# Side-chain replacements in a nanobody against a Streptomyces ParB/Sulfiredoxin domain-containing protein

Target sequence: MFKYGDWLFDIDRAVHLLEERPRAVEQTPVANWAAAYRLSLLRPDYNGPSWYPIFGPDQSHFDAEHAMGTDLDQPVIIALLEFDSGPAHLLIDGVHRMYRAMSEGLPTLPAYVLTIAETDTIREH

Starting nanobody sequence: DVQLVESGGGLVQAGGSLRLSCAASGFTFSNSYMYWGRQAPGKGREWVSGILPGDGRTAYASSVKGRFTISRDNAKNTLYLQMNNLKPEDTALYYCVKFGGDPDDDPIDGVIRYYWGQGTQVTVSS

This is the structural model for those sequences.
Amino acid sequence: MFKYGDWLFDIDRAVHLLEERPRAVEQTPVANWAAAYRLSLLRPDYNGPSWYPIFGPDQSHFDAEHAMGTDLDQPVIIALLEFDSGPAHLLIDGVHRMYRAMSEGLPTLPAYVLTIAETDTIREH
Amino acid sequence: DVQLVESGGGLVQAGGSLRLSCAASGFTFSNSYMYWGRQAPGKGREWVSGILPGDGRTAYASSVKGRFTISRDNAKNTLYLQMNNLKPEDTALYYCVKFGGDPDDDPIDGVIRYYWGQGTQVTVSS
Repeated sequence: MFKYGDWLFDIDRAVHLLEERPRAVEQTPVANWAAAYRLSLLRPDYNGPSWYPIFGPDQSHFDAEHAMGTDLDQPVIIALLEFDSGPAHLLIDGVHRMYRAMSEGLPTLPAYVLTIAETDTIREH
Repeated sequence: DVQLVESGGGLVQAGGSLRLSCAASGFTFSNSYMYWGRQAPGKGREWVSGILPGDGRTAYASSVKGRFTISRDNAKNTLYLQMNNLKPEDTALYYCVKFGGDPDDDPIDGVIRYYWGQGTQVTVSS
């Protein structure tokens, strides 16, 4: 499960759906996702005041050593959400891969992008 | 206000070439990741090629690699797609995309907005 605010996304269901409905892999820019998730605040030498909600208030769920061991050829999963202001993308799987890519200076990562309808089927609220 | 206006589409025979252009305004073009997408009749959208800001590194879908070249001219705020050795399966509405919001917008953590133009039609006859 991937939690974003009050929303829960079933990542196992997303993987199953991607196996059933193949699609082309695209390249998604690391710098934009690193900024969107404030991944630079997770570096070991960061000592600023920011709280990062995706990994909890104490950041105990984030493991930088684990992130550096992830498989960067495994595509990340991007959900497509409809907001009142228009559609937007949300990275729901691969935040640790994105951290590694940022740390290594890689420009892009492979990604699968879900449709709005597909995102709705894996979102539990 | 972000505006993206594609042009350069048309009818071409297989093996031919086209050059698409996308005139951009309303944002700092040189700071943006830009890409081309396409949508064939009855198909979903397909990412075709992207180009990073800064050093201008590029990436391509496997179906177009070696045939298409993405480029940008930051002085003219214009994105290009040179399409060579066109095939009937390249027939689609091609649209350019700005990935990411204006830096001055209030960001939503973990969410990236994108903007696209109306597209330009490419039809490749066999």

The site spans a target helix bearing Asn32, Trp33 and Ala36, the strand from Glu26 to Pro29, and a stretch from Leu80 to Leu90, with Tyr4, Arg38 and Pro107 also within reach. The nanobody's CDR3 covers the helix and the region around target His89, while CDR1, CDR2 and framework Trp47 meet the strand and its surroundings.

None of these nanobodies has been made or assayed, so every structure and binding effect is a computed prediction. Residues are numbered sequentially along each chain, not by an antibody scheme. Each mutant is built from and compared with the baseline, the best design up to that point.

## Ile112 to Trp and Arg113 to Asn

In CDR3, Ile112 rests against target Asn32, Trp33 and Ala36 and shares a backbone hydrogen bond with His89. Its neighbor Arg113 hydrogen-bonds to target Ser85. Replacing them with Trp and Asn makes predicted affinity much lower, and the starting design remains the baseline.

No reliable binding geometry emerges. Trp may be too bulky to sit against the helix, or Asn too short to reach target Ser85.

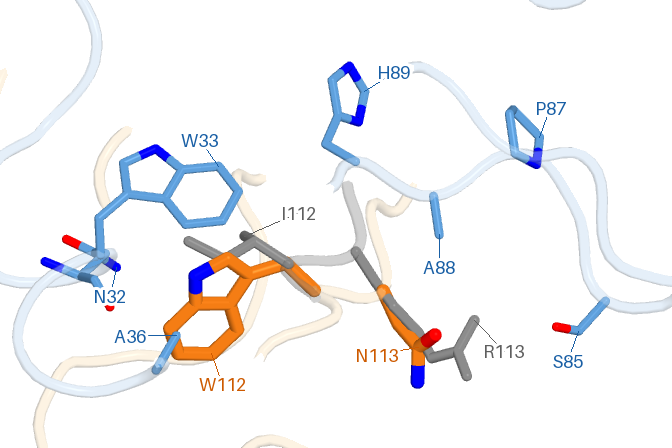
Ile112 to Trp and Arg113 to Asn near target Asn32, Trp33, Ala36, Ser85 and His89, with old side chains gray, new ones orange and target residues blue. Each close-up shows one of several predicted models, with close polar atoms joined by dashes; the text follows the consensus of the predictions, so the two can differ.

## Leu52 to Tyr and Ile112 to Met

CDR2 Leu52, which touches target Pro107 and Thr108, becomes Tyr, while Ile112, against the target helix, becomes Met. Predicted affinity is far lower, and neither replacement is kept.

The mutant cannot be placed with confidence. Met is hydrophobic but lacks the compact branching of Ile, and Tyr needs more room than Leu, so either could spoil the fit.

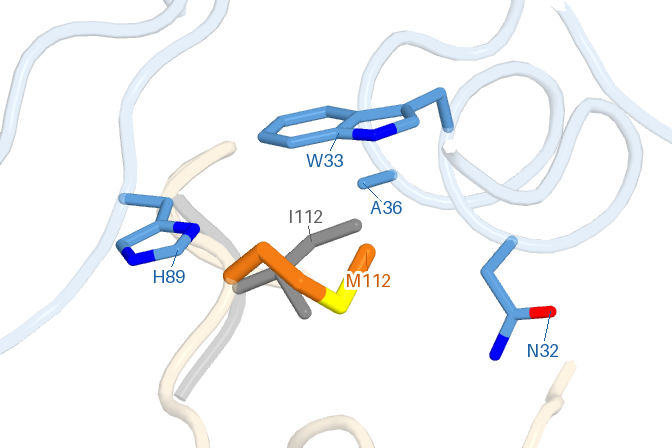
Ile112 to Met beside target Asn32, Trp33, Ala36 and His89.

## Tyr33 to Ile and Gly110 to His

Ile replaces CDR1 Tyr33, which lies against target Pro29 and hydrogen-bonds to the backbone of Gln27. His replaces CDR3 Gly110, whose backbone bonds to that of target Ala36. The pair has much lower predicted affinity and is dropped.

Its position on the target is uncertain. Ile has no hydroxyl to offer target Gln27, and His may crowd the spot where the loop approaches the helix.

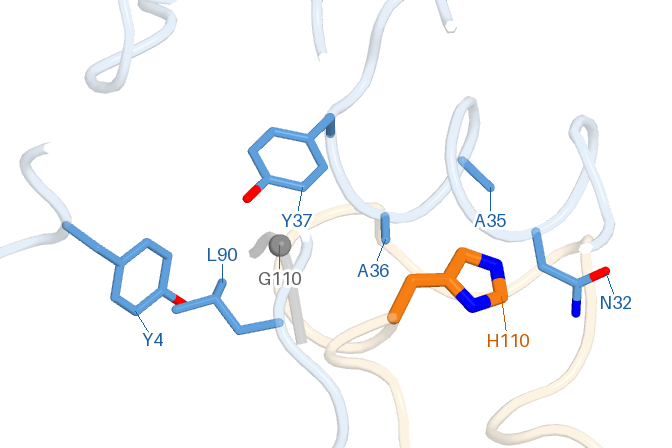
Gly110 to His, overlaid on the baseline's pose, near target Tyr4, Ala36, Tyr37 and Leu90.

## Tyr33 to Met and Asp109 to Lys

This mutant puts Met at Tyr33, the partner of target Gln27 and Pro29. It also puts Lys at CDR3 Asp109, which forms a salt bridge with target Arg38 and a backbone hydrogen bond to Tyr4. Predicted affinity falls far below the baseline, which stays unchanged.

There is no dependable complex to inspect. A positive charge near target Arg38 could be repelled, but the loss of the Tyr33 side chain might account for the result by itself.

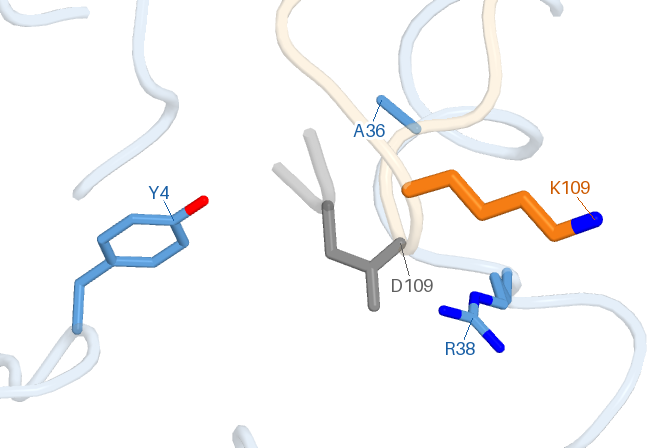
Asp109 to Lys, superimposed on the baseline's pose, with target Tyr4, Ala36 and Arg38.

## Leu52 to Tyr and Phe99 to Ser

Leu52, beside target Pro107 and Thr108, again becomes Tyr. Ser replaces CDR3 Phe99, which nestles against target Pro29, Asn32 and Trp33 and bonds to Asn32 through its backbone. With much lower predicted affinity, the mutant is set aside.

Its binding mode is unresolved. Ser probably leaves a gap between the target's strand and helix, though Tyr52 may share the blame.

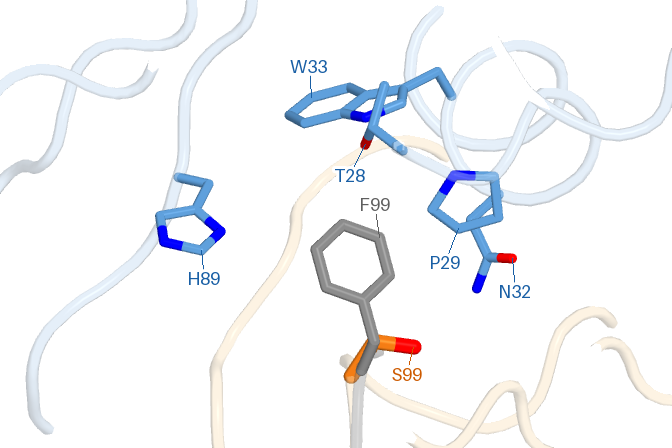
Phe99 to Ser, laid over the baseline's pose, among target Thr28, Pro29, Asn32, Trp33 and His89.

## Gly100 to Leu and Ile112 to Gln

CDR3 Gly100, which only grazes target Asn32, becomes Leu, and Ile112, against Asn32, Trp33 and Ala36 of the target helix, becomes Gln. Predicted affinity is far lower, so both are discarded.

No trustworthy pose results. Gln brings a polar amide to a largely nonpolar contact, while Leu may restrict a backbone turn that Gly allows.

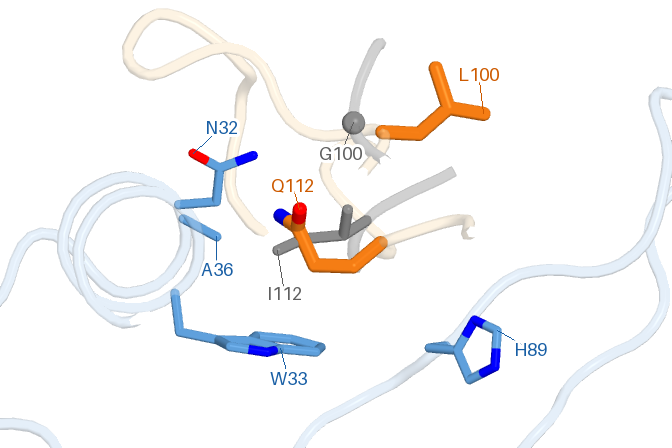
Ile112 to Gln and Gly100 to Leu near target Asn32, Trp33, Ala36 and His89.

## Gly110 to Pro

Gly110, with its backbone hydrogen bond to target Ala36, is replaced by Pro. Predicted affinity is higher, and this mutant becomes the baseline.

Pro110 gives up that bond and lies against target Tyr4 and Tyr37. Elsewhere in CDR3, the backbones of Gly100 and Gly101 now bond to target Asn32, and Pro103 meets Ala31. Binder Asp109 loses its links to target Arg38 and the Tyr4 hydrogen bond. Proline pairs well with aromatic rings and stiffens a loop, which likely outweighs these losses. The position evidently has room for a compact side chain.

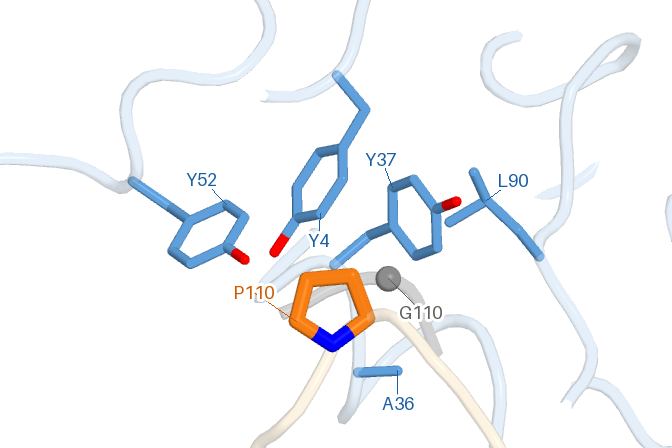
Gly110 to Pro among target Tyr4, Ala36, Tyr37, Tyr52 and Leu90.

## Phe99 to Ser and Arg113 to Leu

Ser replaces Phe99, which contacts target Pro29, Asn32 and Trp33. Leu replaces Arg113, which in this baseline touches target Ser85 and Ala88 and hydrogen-bonds to Ser85 and the Gly86 backbone. The result is much lower predicted affinity, and the baseline holds.

The mutant finds no well-defined position. It lacks both an aromatic ring and a hydrogen-bonding side chain, and their costs cannot be separated.

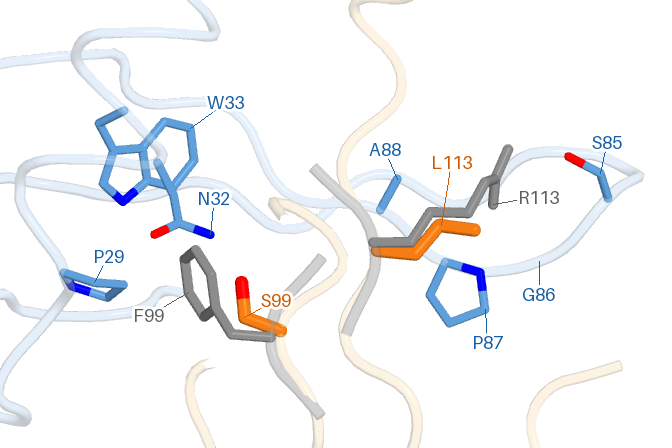
Arg113 to Leu and Phe99 to Ser, overlaid on the baseline's pose, with target Pro29, Asn32, Trp33, Ser85, Gly86 and Ala88.

## Tyr33 to Met

Here the only replacement is Met for Tyr33, which touches target Pro29 and bonds to the Gln27 backbone. Predicted affinity is far lower, and Tyr stays.

Even this single change leaves the complex poorly determined. The likely reason is that Met supplies neither a flat ring for target Pro29 nor a hydroxyl for the strand backbone.

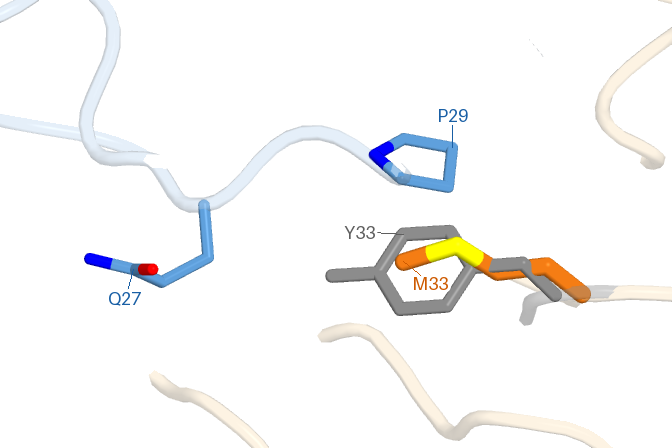
Tyr33 to Met beside target Gln27 and Pro29.

## Tyr33 to His and Arg113 to Leu

His takes the place of Tyr33 at the target's Gln27 and Pro29, and Leu that of Arg113 at the target's Ser85 loop. Together they give much lower predicted affinity and are not carried forward.

The modelled placement is unreliable. His keeps a ring but has a shorter reach than Tyr, and Leu cannot make the side-chain hydrogen bonds of Arg, so both ends of the interface may suffer.

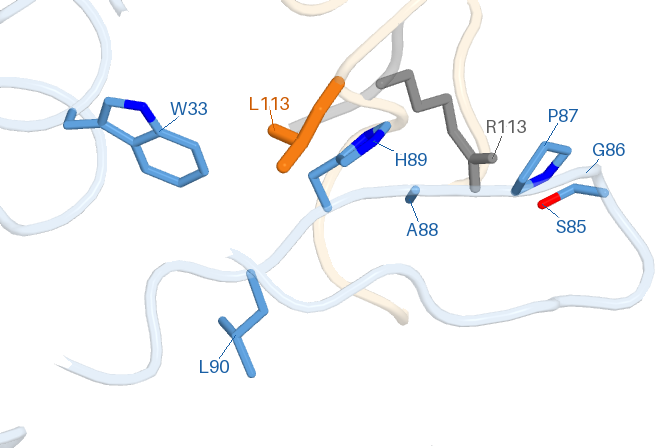
Arg113 to Leu, superimposed on the baseline's pose, near target Ser85, Gly86, Pro87, Ala88 and His89.

## Phe99 to Trp

Phe99, against target Pro29, Asn32 and Trp33, is enlarged to Trp. Predicted affinity is lower, leaving the baseline as it is.

Trp99 retains those contacts and also reaches target His89. Binder Asp109 gains a hydrogen bond to target Tyr4, Arg113 bonds to the target's Ser85 backbone, and Tyr114 meets target Pro87. However, Tyr114 loses its bond to target Glu26, while Pro103 and Arg113 part from target Asn32 and Ala88, respectively. The larger ring may displace the loop, although this exchange of contacts does not clearly explain the decline.

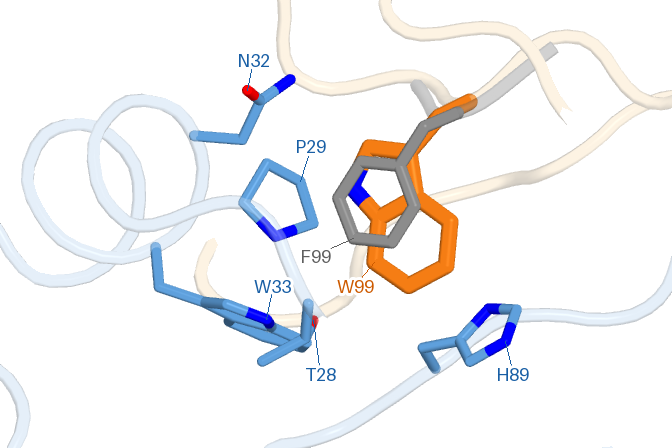
Phe99 to Trp among target Thr28, Pro29, Asn32, Trp33 and His89.

## Asp109 to Glu and Val111 to Leu

Asp109, now only brushing target Tyr4 and Ala36, becomes Glu. CDR3 Val111, which contacts target Tyr4, Phe83, Ala88 and Leu90, becomes Leu. Predicted affinity is higher, and both replacements enter the baseline.

Glu109 hydrogen-bonds to target Tyr4. Leu111 sits against target Phe83, Ala88 and Leu90, and binder Pro103 loses touch with target Asn32. The longer acid may reach its partner more easily, and Leu may fill the hydrophobic patch better, but the gain belongs to the pair.

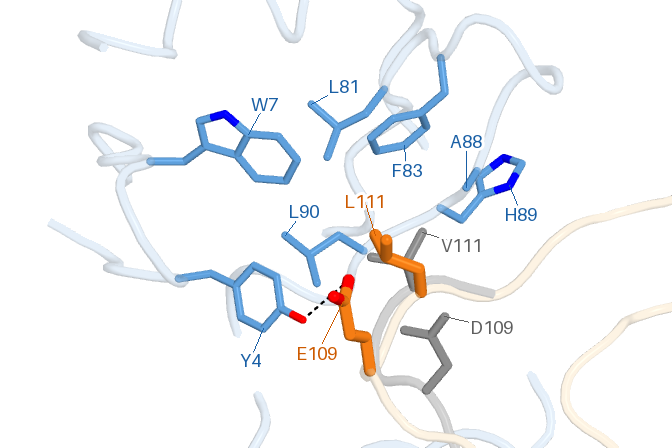
Val111 to Leu and Asp109 to Glu with target Tyr4, Phe83, Ala88 and Leu90.

## Tyr33 to Met alongside Glu109 and Leu111

In the new baseline, Tyr33 still touches target Pro29 and bonds to the Gln27 backbone. Replacing it with Met yields far lower predicted affinity, so Tyr is retained.

This time the contacts can be read: Met33 still touches target Pro29, but the Gln27 bond is gone. CDR3 also loses the links from Gly101, Pro103 and Arg113 to target Asn32, Ala31 and Pro87, respectively. This suggests that Tyr33 helps position the whole nanobody.

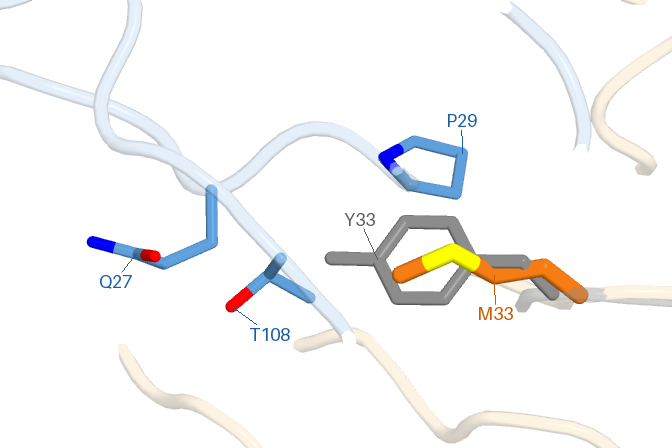
Tyr33 to Met near target Gln27, Pro29 and Thr108.

## Phe99 to Tyr and Tyr114 to Leu

Tyr replaces Phe99, the neighbor of target Pro29, Asn32 and Trp33. Leu replaces CDR3 Tyr114, which hydrogen-bonds to target Glu26 and leans on His89. With higher predicted affinity, this mutant takes over as the baseline.

Tyr99 hydrogen-bonds to target Thr28 and His89 and lies against Pro29, Asn32 and His89. Leu114 touches target Pro87 and His89 and forms a backbone bond with Pro87. Binder Leu52 gains contact with target Pro29, while Arg113 lets go of target Gly86, Pro87 and Ala88. A hydroxyl may satisfy polar partners without the width of Trp, and Leu may let the backbone settle closer, but neither replacement is tested alone.

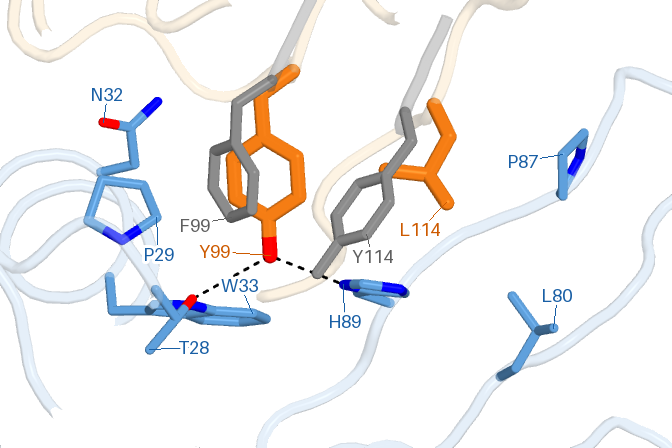
Phe99 to Tyr and Tyr114 to Leu with target Thr28, Pro29, Asn32, Pro87 and His89.

## Tyr99 to Glu and Ile112 to Thr

Tyr99, bonded to target Thr28 and His89, becomes Glu, and Ile112, still against the target helix, becomes Thr. Predicted affinity is much lower, and neither is adopted.

No credible bound arrangement appears. Glu would put a charge where a ring covered target Pro29, while Thr keeps the branching of Ile with less hydrophobic surface. Either could be costly.

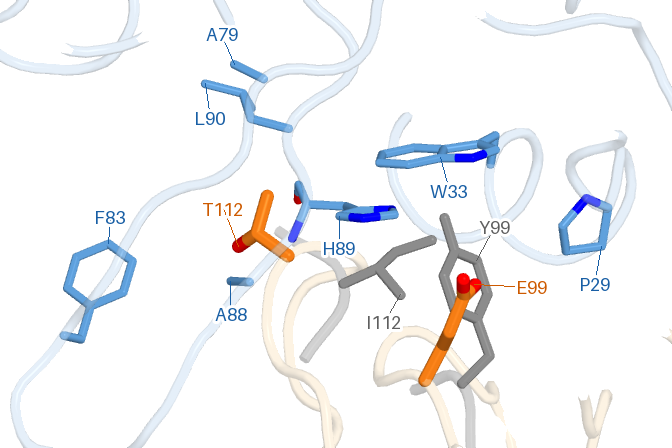
Tyr99 to Glu and Ile112 to Thr, laid over the baseline's pose, near target Pro29, Trp33, Phe83 and His89.

## Tyr33 to His

Tyr33, at target Pro29 and the Gln27 backbone, is replaced by His with no other change. Predicted affinity is lower, and the baseline stands.

His33 keeps the contact with target Pro29 but makes no bond to Gln27, and binder Leu52 slips away from Pro29. The decline is milder than with Met, perhaps because a ring remains, though the baselines differ.

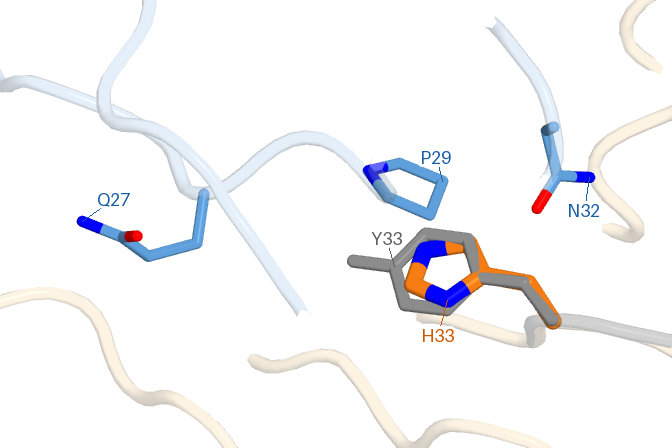
Tyr33 to His beside target Gln27, Pro29 and Asn32.

## The final design

The best design carries Phe99 to Tyr, Asp109 to Glu, Gly110 to Pro, Val111 to Leu and Tyr114 to Leu, all in CDR3. Its predicted affinity is much higher than that of the starting nanobody, and its interface is modelled with confidence.

Final sequence: DVQLVESGGGLVQAGGSLRLSCAASGFTFSNSYMYWGRQAPGKGREWVSGILPGDGRTAYASSVKGRFTISRDNAKNTLYLQMNNLKPEDTALYYCVKYGGDPDDDPIEPLIRLYWGQGTQVTVSS

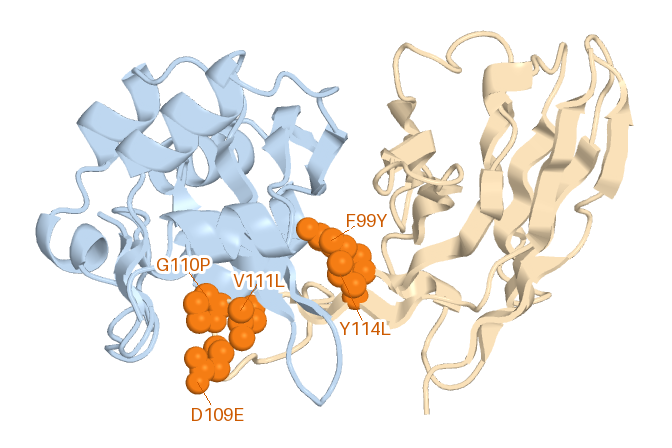
The whole final complex, with the target pale blue, the nanobody pale orange and side chains that differ from the start as orange spheres.

## What the target wants from a binder

The clearest evidence comes from single replacements. The predictions favor Tyr at binder position 33, covering target Pro29 and reaching the Gln27 backbone, over Met or His. They favor Pro over Gly at 110, where it ends up against target Tyr4, Tyr37 and Phe55. At 99 they prefer Phe to Trp, and Tyr, bonded to target Thr28 and His89, does better still when paired with Leu114 against target Pro87.

Glu109 and Leu111 are also favored as a pair, offering a hydrogen bond to target Tyr4 and hydrophobic cover for Phe83, Ala88 and Leu90. In the final model, binder Asp106 supplies the salt bridge to target Arg38, and the backbones of Gly100 and Gly101 engage target Asn32.

Ile112 against the target helix, Arg113 at target Ser85 and Leu52 near target Pro107 are worth preserving, although their replacements are only ever tested with other changes. With the same caveat, the predictions argue against Ser or Glu at 99, Leu at 100, Lys at 109 and His at 110. Overall, they favor closely fitted rings and branched hydrophobic side chains, with polar groups just long enough to reach their partners.